A histidine on a helix, with leucines and a tyrosine nearby, marks the site studied here on actin-related protein 2/3 complex subunit 5 from Cryptophyceae. The binder is a nanobody. None of these designs has been made or assayed; all structures and binding effects are computed.

Target sequence: MPSEDEQHRVAIQAREKQVLQLLSRPSAALKAALTDPPYSAKSPDVRKSSMKVVVKAIQGVQEKEIAGVIDELSGEEQDVLMKYLYRGLEEVEACNSLLKWHAILTEKAGVGCIMRVLADRNKL

Starting nanobody: QVQLVESGGGLVQAGGSLRLSCAASGFTFSDGFGYWYRQAPGKEREWVAAILLSKKITEYADSVKGRFTISRDNAKNTVYLQMNSLKPEDTAVYYCYVLGYGIYWGQGTQVTVSA

The two are predicted to dock like this:
Amino acid sequence: MPSEDEQHRVAIQAREKQVLQLLSRPSAALKAALTDPPYSAKSPDVRKSSMKVVVKAIQGVQEKEIAGVIDELSGEEQDVLMKYLYRGLEEVEACNSLLKWHAILTEKAGVGCIMRVLADRNKL
Amino acid sequence: QVQLVESGGGLVQAGGSLRLSCAASGFTFSDGFGYWYRQAPGKEREWVAAILLSKKITEYADSVKGRFTISRDNAKNTVYLQMNSLKPEDTAVYYCYVLGYGIYWGQGTQVTVSA
Repeated sequence: MPSEDEQHRVAIQAREKQVLQLLSRPSAALKAALTDPPYSAKSPDVRKSSMKVVVKAIQGVQEKEIAGVIDELSGEEQDVLMKYLYRGLEEVEACNSLLKWHAILTEKAGVGCIMRVLADRNKL
Repeated sequence: QVQLVESGGGLVQAGGSLRLSCAASGFTFSDGFGYWYRQAPGKEREWVAAILLSKKITEYADSVKGRFTISRDNAKNTVYLQMNSLKPEDTAVYYCYVLGYGIYWGQGTQVTVSA
């Protein structure tokens, strides 16, 4: 049986291919990137790889489009996105883009999203 | 008891400057985010500027980039918004929002820019 980390690596690679094919449809790309977060991964490399897929989904989105992309996400998807933004701002050098998304998601999703993410034991 | 108090708003002519302050009491900034938002009458609240407190990384809405500067003074436990080259379109109530170990909002400060 492959380890949980190896299972996550395979899933993340498949997700990356799907996201890259969807970049002309930003909401679809982001929804795909947020699928099946690797909460059980033990290796930091697996979590970082998952984060890089999310960064690819958001990098080309213009500022004026960010709010609309967020509105197309479910509440659960918004919570997952917030987890990735908190994680990415701690570890990824693309902080300016992530900071913009964090600020806009905070306004649209409100304090409830933030409180759920901060309290949730499932971390990314 | 945690509070954020915004100050520094007022009436100013187009082209002028104001400096907004967001002073925290009841906790100390360490890590987290400082944000400024604004809301004009009849419009949705919009994000203006952000600072990642630990790294001093800043970002701005396109509409204010180059004119506004967000900063912090940890010794004074305060986040600032320097607003230069003000336009009538900048007229709004400005809100400070600080995320750290908790979630904190201010009550807002009015900025009015006359033509």

Numbering runs sequentially along each chain and follows no antibody scheme. Mutations are always in the binder, and each variant is built on and compared with the current lead, initially the starting nanobody.

## Variant 1

Problem: Is p.Gly32Tyr + p.Phe33Leu + p.Leu52Lys + p.Tyr101Lys predicted to gain or lose affinity?

Solution: It loses much of its predicted affinity, and no reliable binding pose emerges. In the lead, CDR1 Phe33 rests against target Tyr86, Leu89, Leu99 and His102, and CDR2 Leu52 meets the same two leucines. Binder positions 32 and 101 make no lasting contact. A charged lysine may suit this greasy patch poorly, but no mutation is isolated.

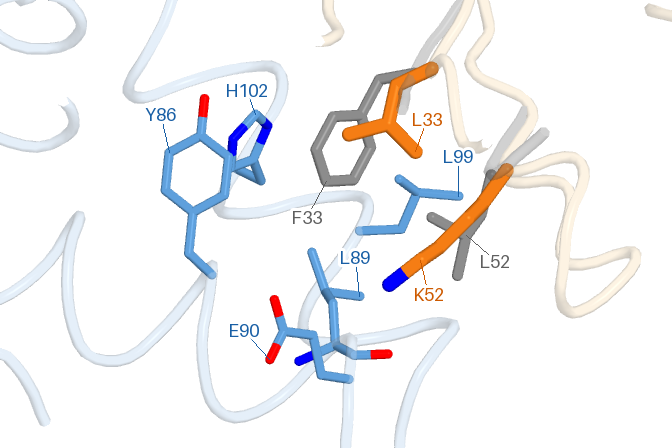
Mutations p.Phe33Leu and p.Leu52Lys overlaid on the earlier pose near target Tyr86, Leu89, Leu99 and His102, with old side chains gray, new ones orange and target residues blue. Dashes in these pictures mark polar contacts in a single prediction; the text goes by what most predictions agree on, which may be fewer bonds.

## Variant 2

Problem: Where does p.Ile57Trp land relative to the current lead?

Solution: Far below it in predicted binding. CDR2 Ile57 lies against target Cys95 and Asn96, whereas the tryptophan variant has no dependable pose. The indole may be too bulky here.

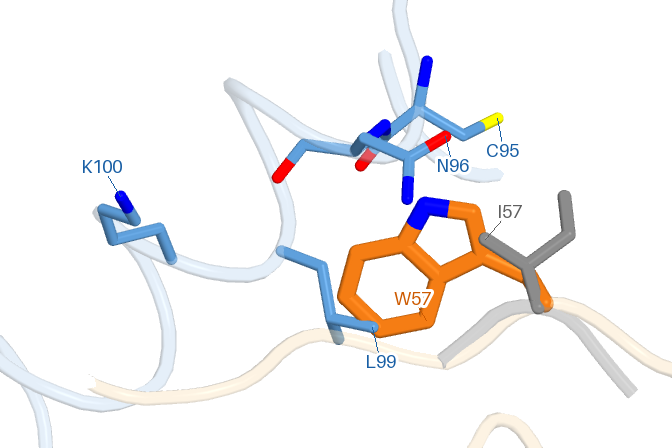
Mutation p.Ile57Trp overlaid on the earlier pose beside target Cys95 and Asn96.

## Variant 3

Problem: Determine whether predicted binding rises after p.Phe33Asn + p.Gly34Asn + p.Lys55Gly + p.Ile103Pro.

Solution: No, it falls steeply, and the model cannot place the binder with confidence. The variant gives up Phe33 and CDR3 Ile103, which covers target Val111, Ile114 and Met115. Binder Lys55 only grazes the target, and Gly34 has no stable contact. Disrupting two hydrophobic patches is a plausible cause.

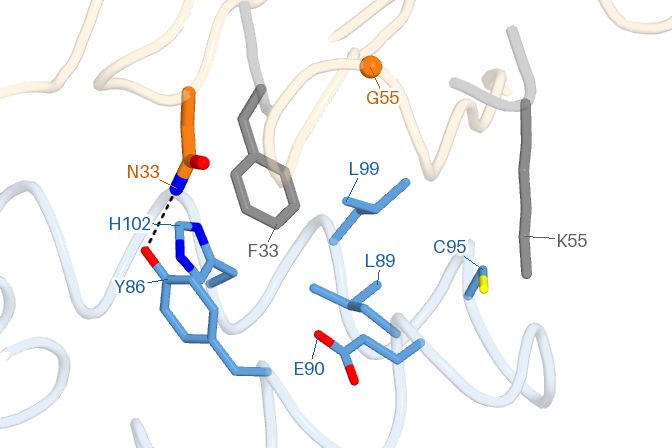
Mutations p.Phe33Asn and p.Lys55Gly near target Tyr86, Leu89, Glu90 and His102.

## Variant 4

Problem: Is p.Phe33Ile + p.Tyr97Trp + p.Ile103Val deleterious to predicted binding?

Solution: No; it is advantageous, and this variant becomes the current lead. Binder Ile33 keeps target Leu99 and His102 but releases Tyr86 and Leu89. In CDR3, Trp97 meets target Val111 where tyrosine met Thr106, and Val103 retains target Val111 and Met115 but not Ile114. Binder Tyr35 gains a hydrogen bond to the target Ala103 backbone, while binder Asp62 loses its salt bridge to Lys100. The new side chains may fit the nonpolar surface better, though none earns separate credit.

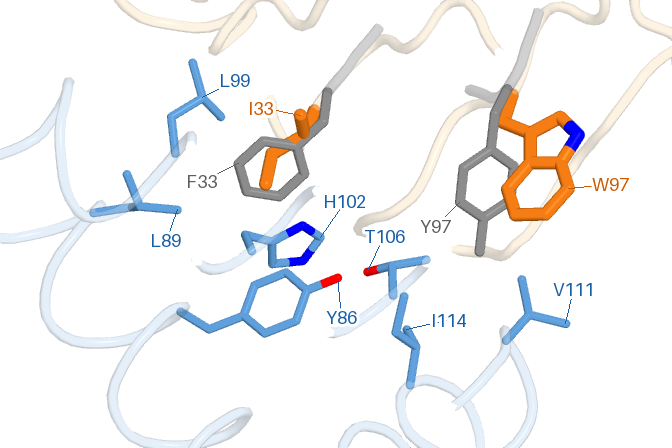
Mutations p.Phe33Ile and p.Tyr97Trp near target Leu99, His102, Thr106 and Val111.

## Variant 5

Problem: What does p.Leu52Ser do to the modelled strength of the complex?

Solution: It weakens it greatly. Binder Leu52 now sits against target Leu89 and Cys95; with serine, no credible pose remains. A small polar group probably cannot cover these nonpolar neighbors.

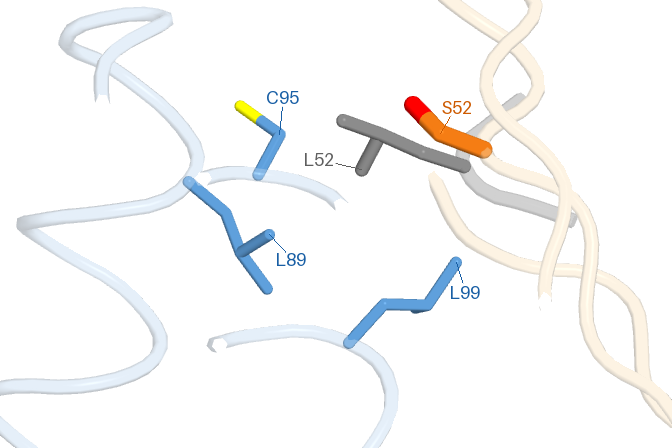
Mutation p.Leu52Ser overlaid on the earlier pose near target Leu89, Cys95 and Leu99.

## Variant 6

Problem: Does p.Tyr101Arg gain or lose predicted affinity?

Solution: It gains predicted affinity and becomes the current lead. Both side chains at this CDR3 position merely brush target Leu118. Elsewhere, binder Tyr60 gains a backbone hydrogen bond to target Lys100, while binder Tyr37 lets go of target Ala103 and Glu107. These contacts do not clearly explain the gain.

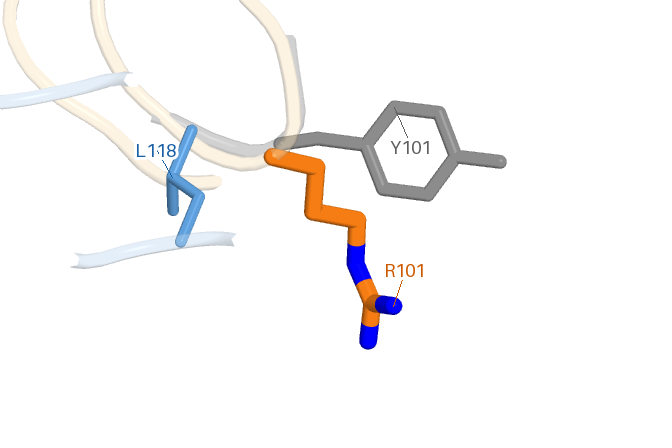
Mutation p.Tyr101Arg beside target Leu118.

## Variant 7

Problem: Where does p.Leu99Asp stand against the current lead?

Solution: Far below it in predicted binding. The binder's CDR3 Leu99 nestles against target His102 and Ile114; aspartate instead touches and hydrogen-bonds to target Tyr86. Binder Tyr37 recovers its contacts, but Tyr35 and Tyr60 lose their hydrogen bonds involving backbone. In this setting, the new polar bond apparently fails to repay the lost packing.

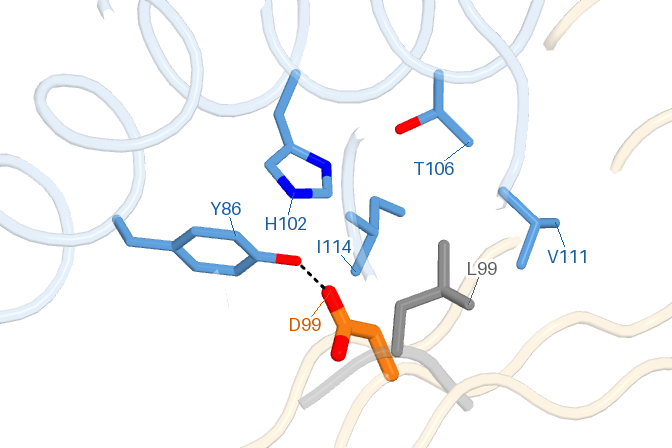
Mutation p.Leu99Asp near target Tyr86, His102 and Ile114.

## Variant 8

Problem: Determine whether predicted binding rises after p.Phe29Ser + p.Ile33Leu + p.Gly34Tyr + p.Leu99Asp.

Solution: Yes, it rises, and this is the new lead. Binder Asp99 again trades hydrophobic packing for a hydrogen bond to target Tyr86. Binder Leu33 only skims target Leu89, Leu99 and His102, and positions 29 and 34 make no lasting contact before or after. Binder Tyr37 regains target Ala103 and Glu107. Since the aspartate alone is unfavorable, the CDR1 mutations may reshape its surroundings, but the contacts do not show how.

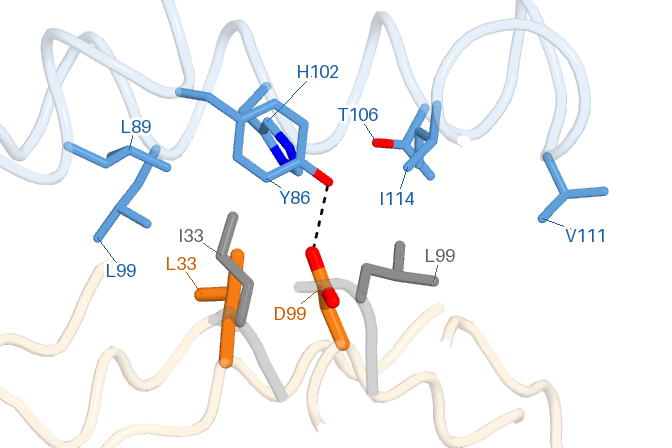
Mutations p.Leu99Asp and p.Ile33Leu near target Tyr86, Leu89, Leu99 and His102.

## Variant 9

Problem: Is p.Tyr35Gly deleterious to predicted binding?

Solution: Yes, severely. CDR1 Tyr35 hydrogen-bonds to target His102 and lies against both it and Ala103. Glycine does neither, and binder Arg45 also loses its salt bridge to target Glu107. Tyrosine seems to suit the histidine by offering a ring and a hydroxyl together.

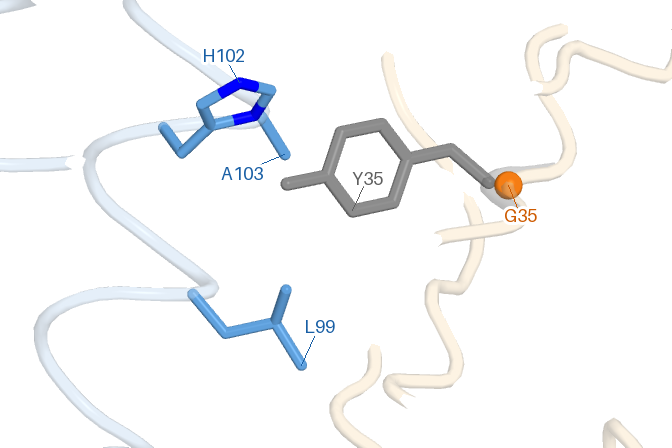
Mutation p.Tyr35Gly beside target His102 and Ala103.

## Variant 10

Problem: What does p.Tyr35Trp + p.Lys55Gln + p.Glu59Asp + p.Asp99Arg do to the modelled strength of the complex?

Solution: It weakens it sharply, leaving no trustworthy pose. In the lead, binder Lys55 hydrogen-bonds to the backbone of target Leu89, Glu90 and Val92, an arrangement suited to an ammonium group. Binder Glu59 rests on target Lys100. Both are replaced along with the partners of target His102 and Tyr86, so the cause is unresolved.

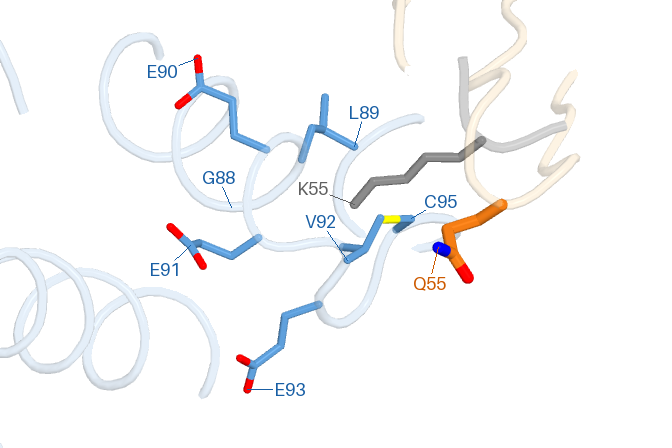
Mutation p.Lys55Gln near target Leu89, Glu90 and Val92.

## Variant 11

Problem: Is p.Tyr35Lys + p.Leu52Ile + p.Ile57Phe + p.Glu59Asp expected to gain or lose affinity?

Solution: It is expected to lose a great deal, and no convincing pose is found. Lysine removes the ring facing target His102. Isoleucine alters the shape against target Leu99, phenylalanine adds bulk where Ile57 lightly touches target Cys95 and Asn96, and aspartate shortens the reach toward target Lys100. Any of these may contribute.

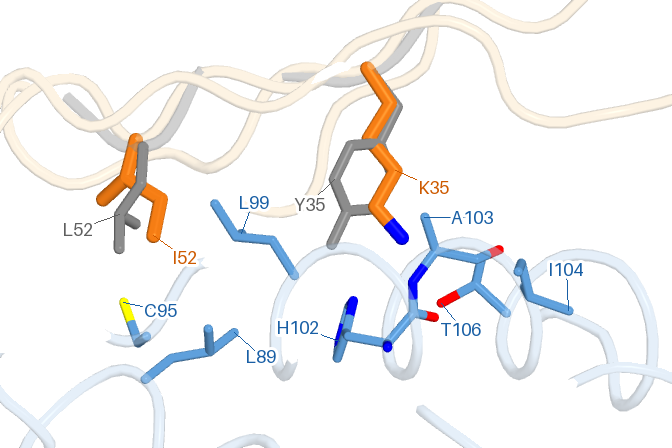
Mutations p.Tyr35Lys and p.Leu52Ile overlaid on the earlier pose near target Leu99, His102 and Ala103.

## Variant 12

Problem: Where does p.Tyr35Trp + p.Lys55Phe + p.Glu59Arg + p.Asp99Ala land relative to the current lead?

Solution: Far below it in predicted binding, without a reliable pose. Phenylalanine cannot replace the hydrogen bonds from binder Lys55 to the target backbone, nor alanine the bond to target Tyr86. Arginine may repel target Lys100, and tryptophan may crowd target His102.

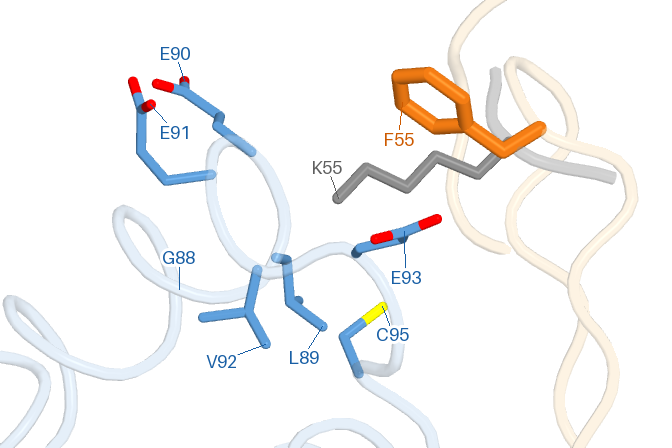
Mutation p.Lys55Phe overlaid on the earlier pose near target Leu89, Glu90 and Val92.

## Variant 13

Problem: Determine whether predicted binding rises after p.Leu33Val.

Solution: No, it falls markedly. Leucine lightly spans target Leu89, Leu99 and His102, whereas valine settles on Leu99 alone. Binder Tyr37 loses its packing against target Ala103, and Arg45 its salt bridge to Glu107. Phenylalanine, isoleucine and leucine have each occupied this position in a lead, so valine may be too small.

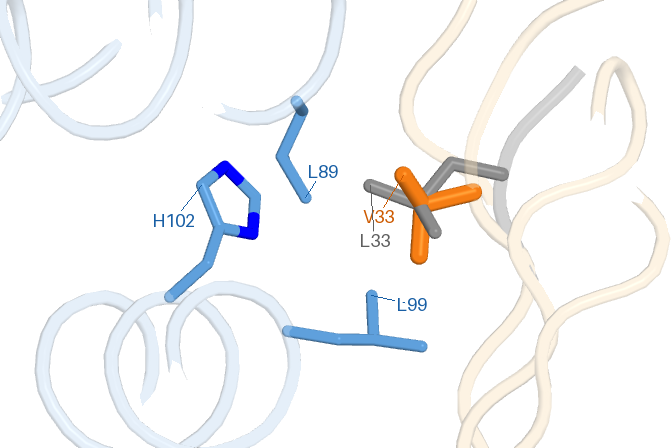
Mutation p.Leu33Val near target Leu89, Leu99 and His102.

## Variant 14

Problem: Is p.Tyr35Phe + p.Leu52Ile + p.Glu59Tyr + p.Asp99Thr deleterious to predicted binding?

Solution: Yes, strongly, and the binder's placement becomes uncertain. Phenylalanine keeps a ring but lacks the hydroxyl that bonds to target His102. The partners of target Leu99, Lys100 and Tyr86 also change, so the hydroxyl's own worth is not established.

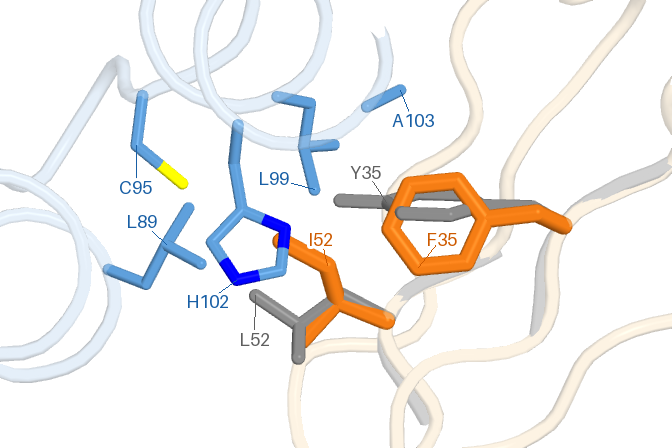
Mutations p.Tyr35Phe and p.Leu52Ile overlaid on the earlier pose near target Leu99, His102 and Ala103.

## Variant 15

Problem: What does p.Tyr35His + p.Ile57Asp + p.Asp99Met do to the modelled strength of the complex?

Solution: It weakens it substantially, with no dependable pose. Histidine may be too short to bond to target His102 as tyrosine does. Aspartate at binder position 57 brings negative charge near target Glu93, and methionine removes the carboxylate that bonds to target Tyr86. Their effects cannot be separated.

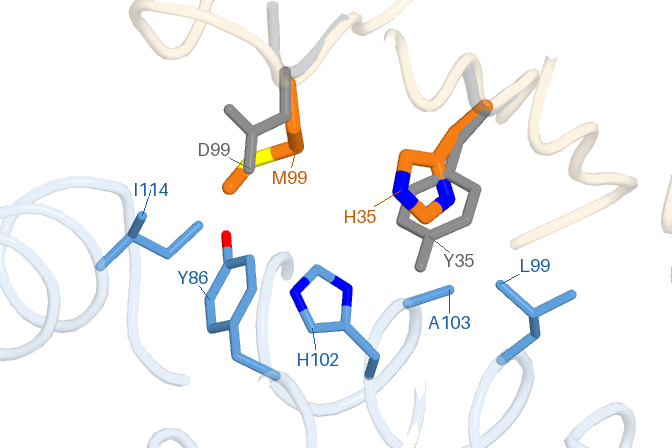
Mutations p.Tyr35His and p.Asp99Met near target Tyr86, His102 and Ala103.

## Variant 16

Problem: Does p.Leu52Lys + p.Lys55Ser + p.Glu59Asp + p.Asp99Glu gain or lose predicted affinity?

Solution: It loses predicted affinity by a wide margin and yields no credible pose. Binder Tyr35 remains, but lysine replaces a nonpolar partner of target Leu99, and serine probably cannot reach the backbone that Lys55 holds. The acidic swaps keep their charge but change their reach toward target Lys100 and Tyr86.

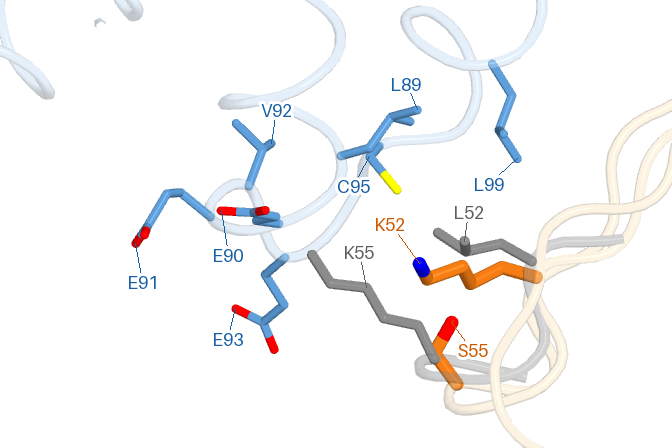
Mutations p.Lys55Ser and p.Leu52Lys overlaid on the earlier pose near target Leu89, Glu90, Val92 and Leu99.

## What the target favors

The best design is variant 8, which carries p.Phe29Ser + p.Phe33Leu + p.Gly34Tyr + p.Tyr97Trp + p.Leu99Asp + p.Tyr101Arg + p.Ile103Val relative to the start. It is predicted to bind far better than the starting nanobody, and its interface is modelled with confidence.

Final sequence: QVQLVESGGGLVQAGGSLRLSCAASGFTSSDGLYYWYRQAPGKEREWVAAILLSKKITEYADSVKGRFTISRDNAKNTVYLQMNSLKPEDTAVYYCWVDGRGVYWGQGTQVTVSA

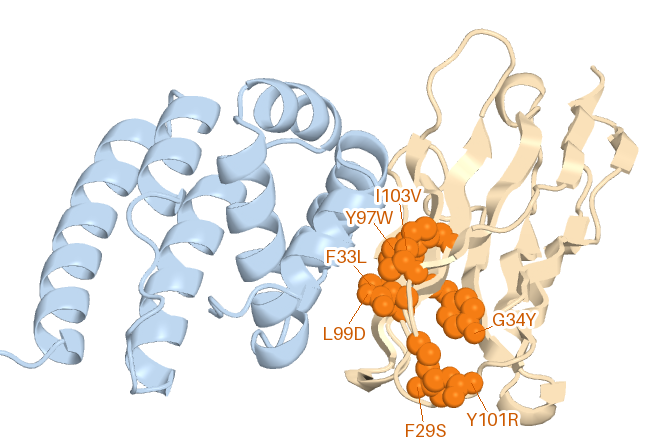
The whole final complex, with the target pale blue, the binder pale orange and side chains that differ from the start as orange spheres.

The predictions favor tyrosine at binder position 35, facing target His102 and Ala103. They favor leucine at 52 and a hydrophobic residue larger than valine at 33, near target Leu89 and Leu99. Binder Trp97 and Val103 supply nonpolar cover from target His102 and Thr106 to Val111 and Ile114.

Framework residues also carry the modelled interface: binder Tyr37 and Trp47 meet target Ala103, while Arg45 pairs with target Glu107 and Asp62 with target Lys100. Binder Lys55 and Glu59 look worth keeping, although neither is tested alone. Binder Arg101 is favored for unclear reasons, and Asp99, bonded to target Tyr86, only alongside the accompanying CDR1 mutations.

The predictions argue against removing binder Tyr35, shrinking position 33 to valine, making position 52 polar, or placing tryptophan at 57.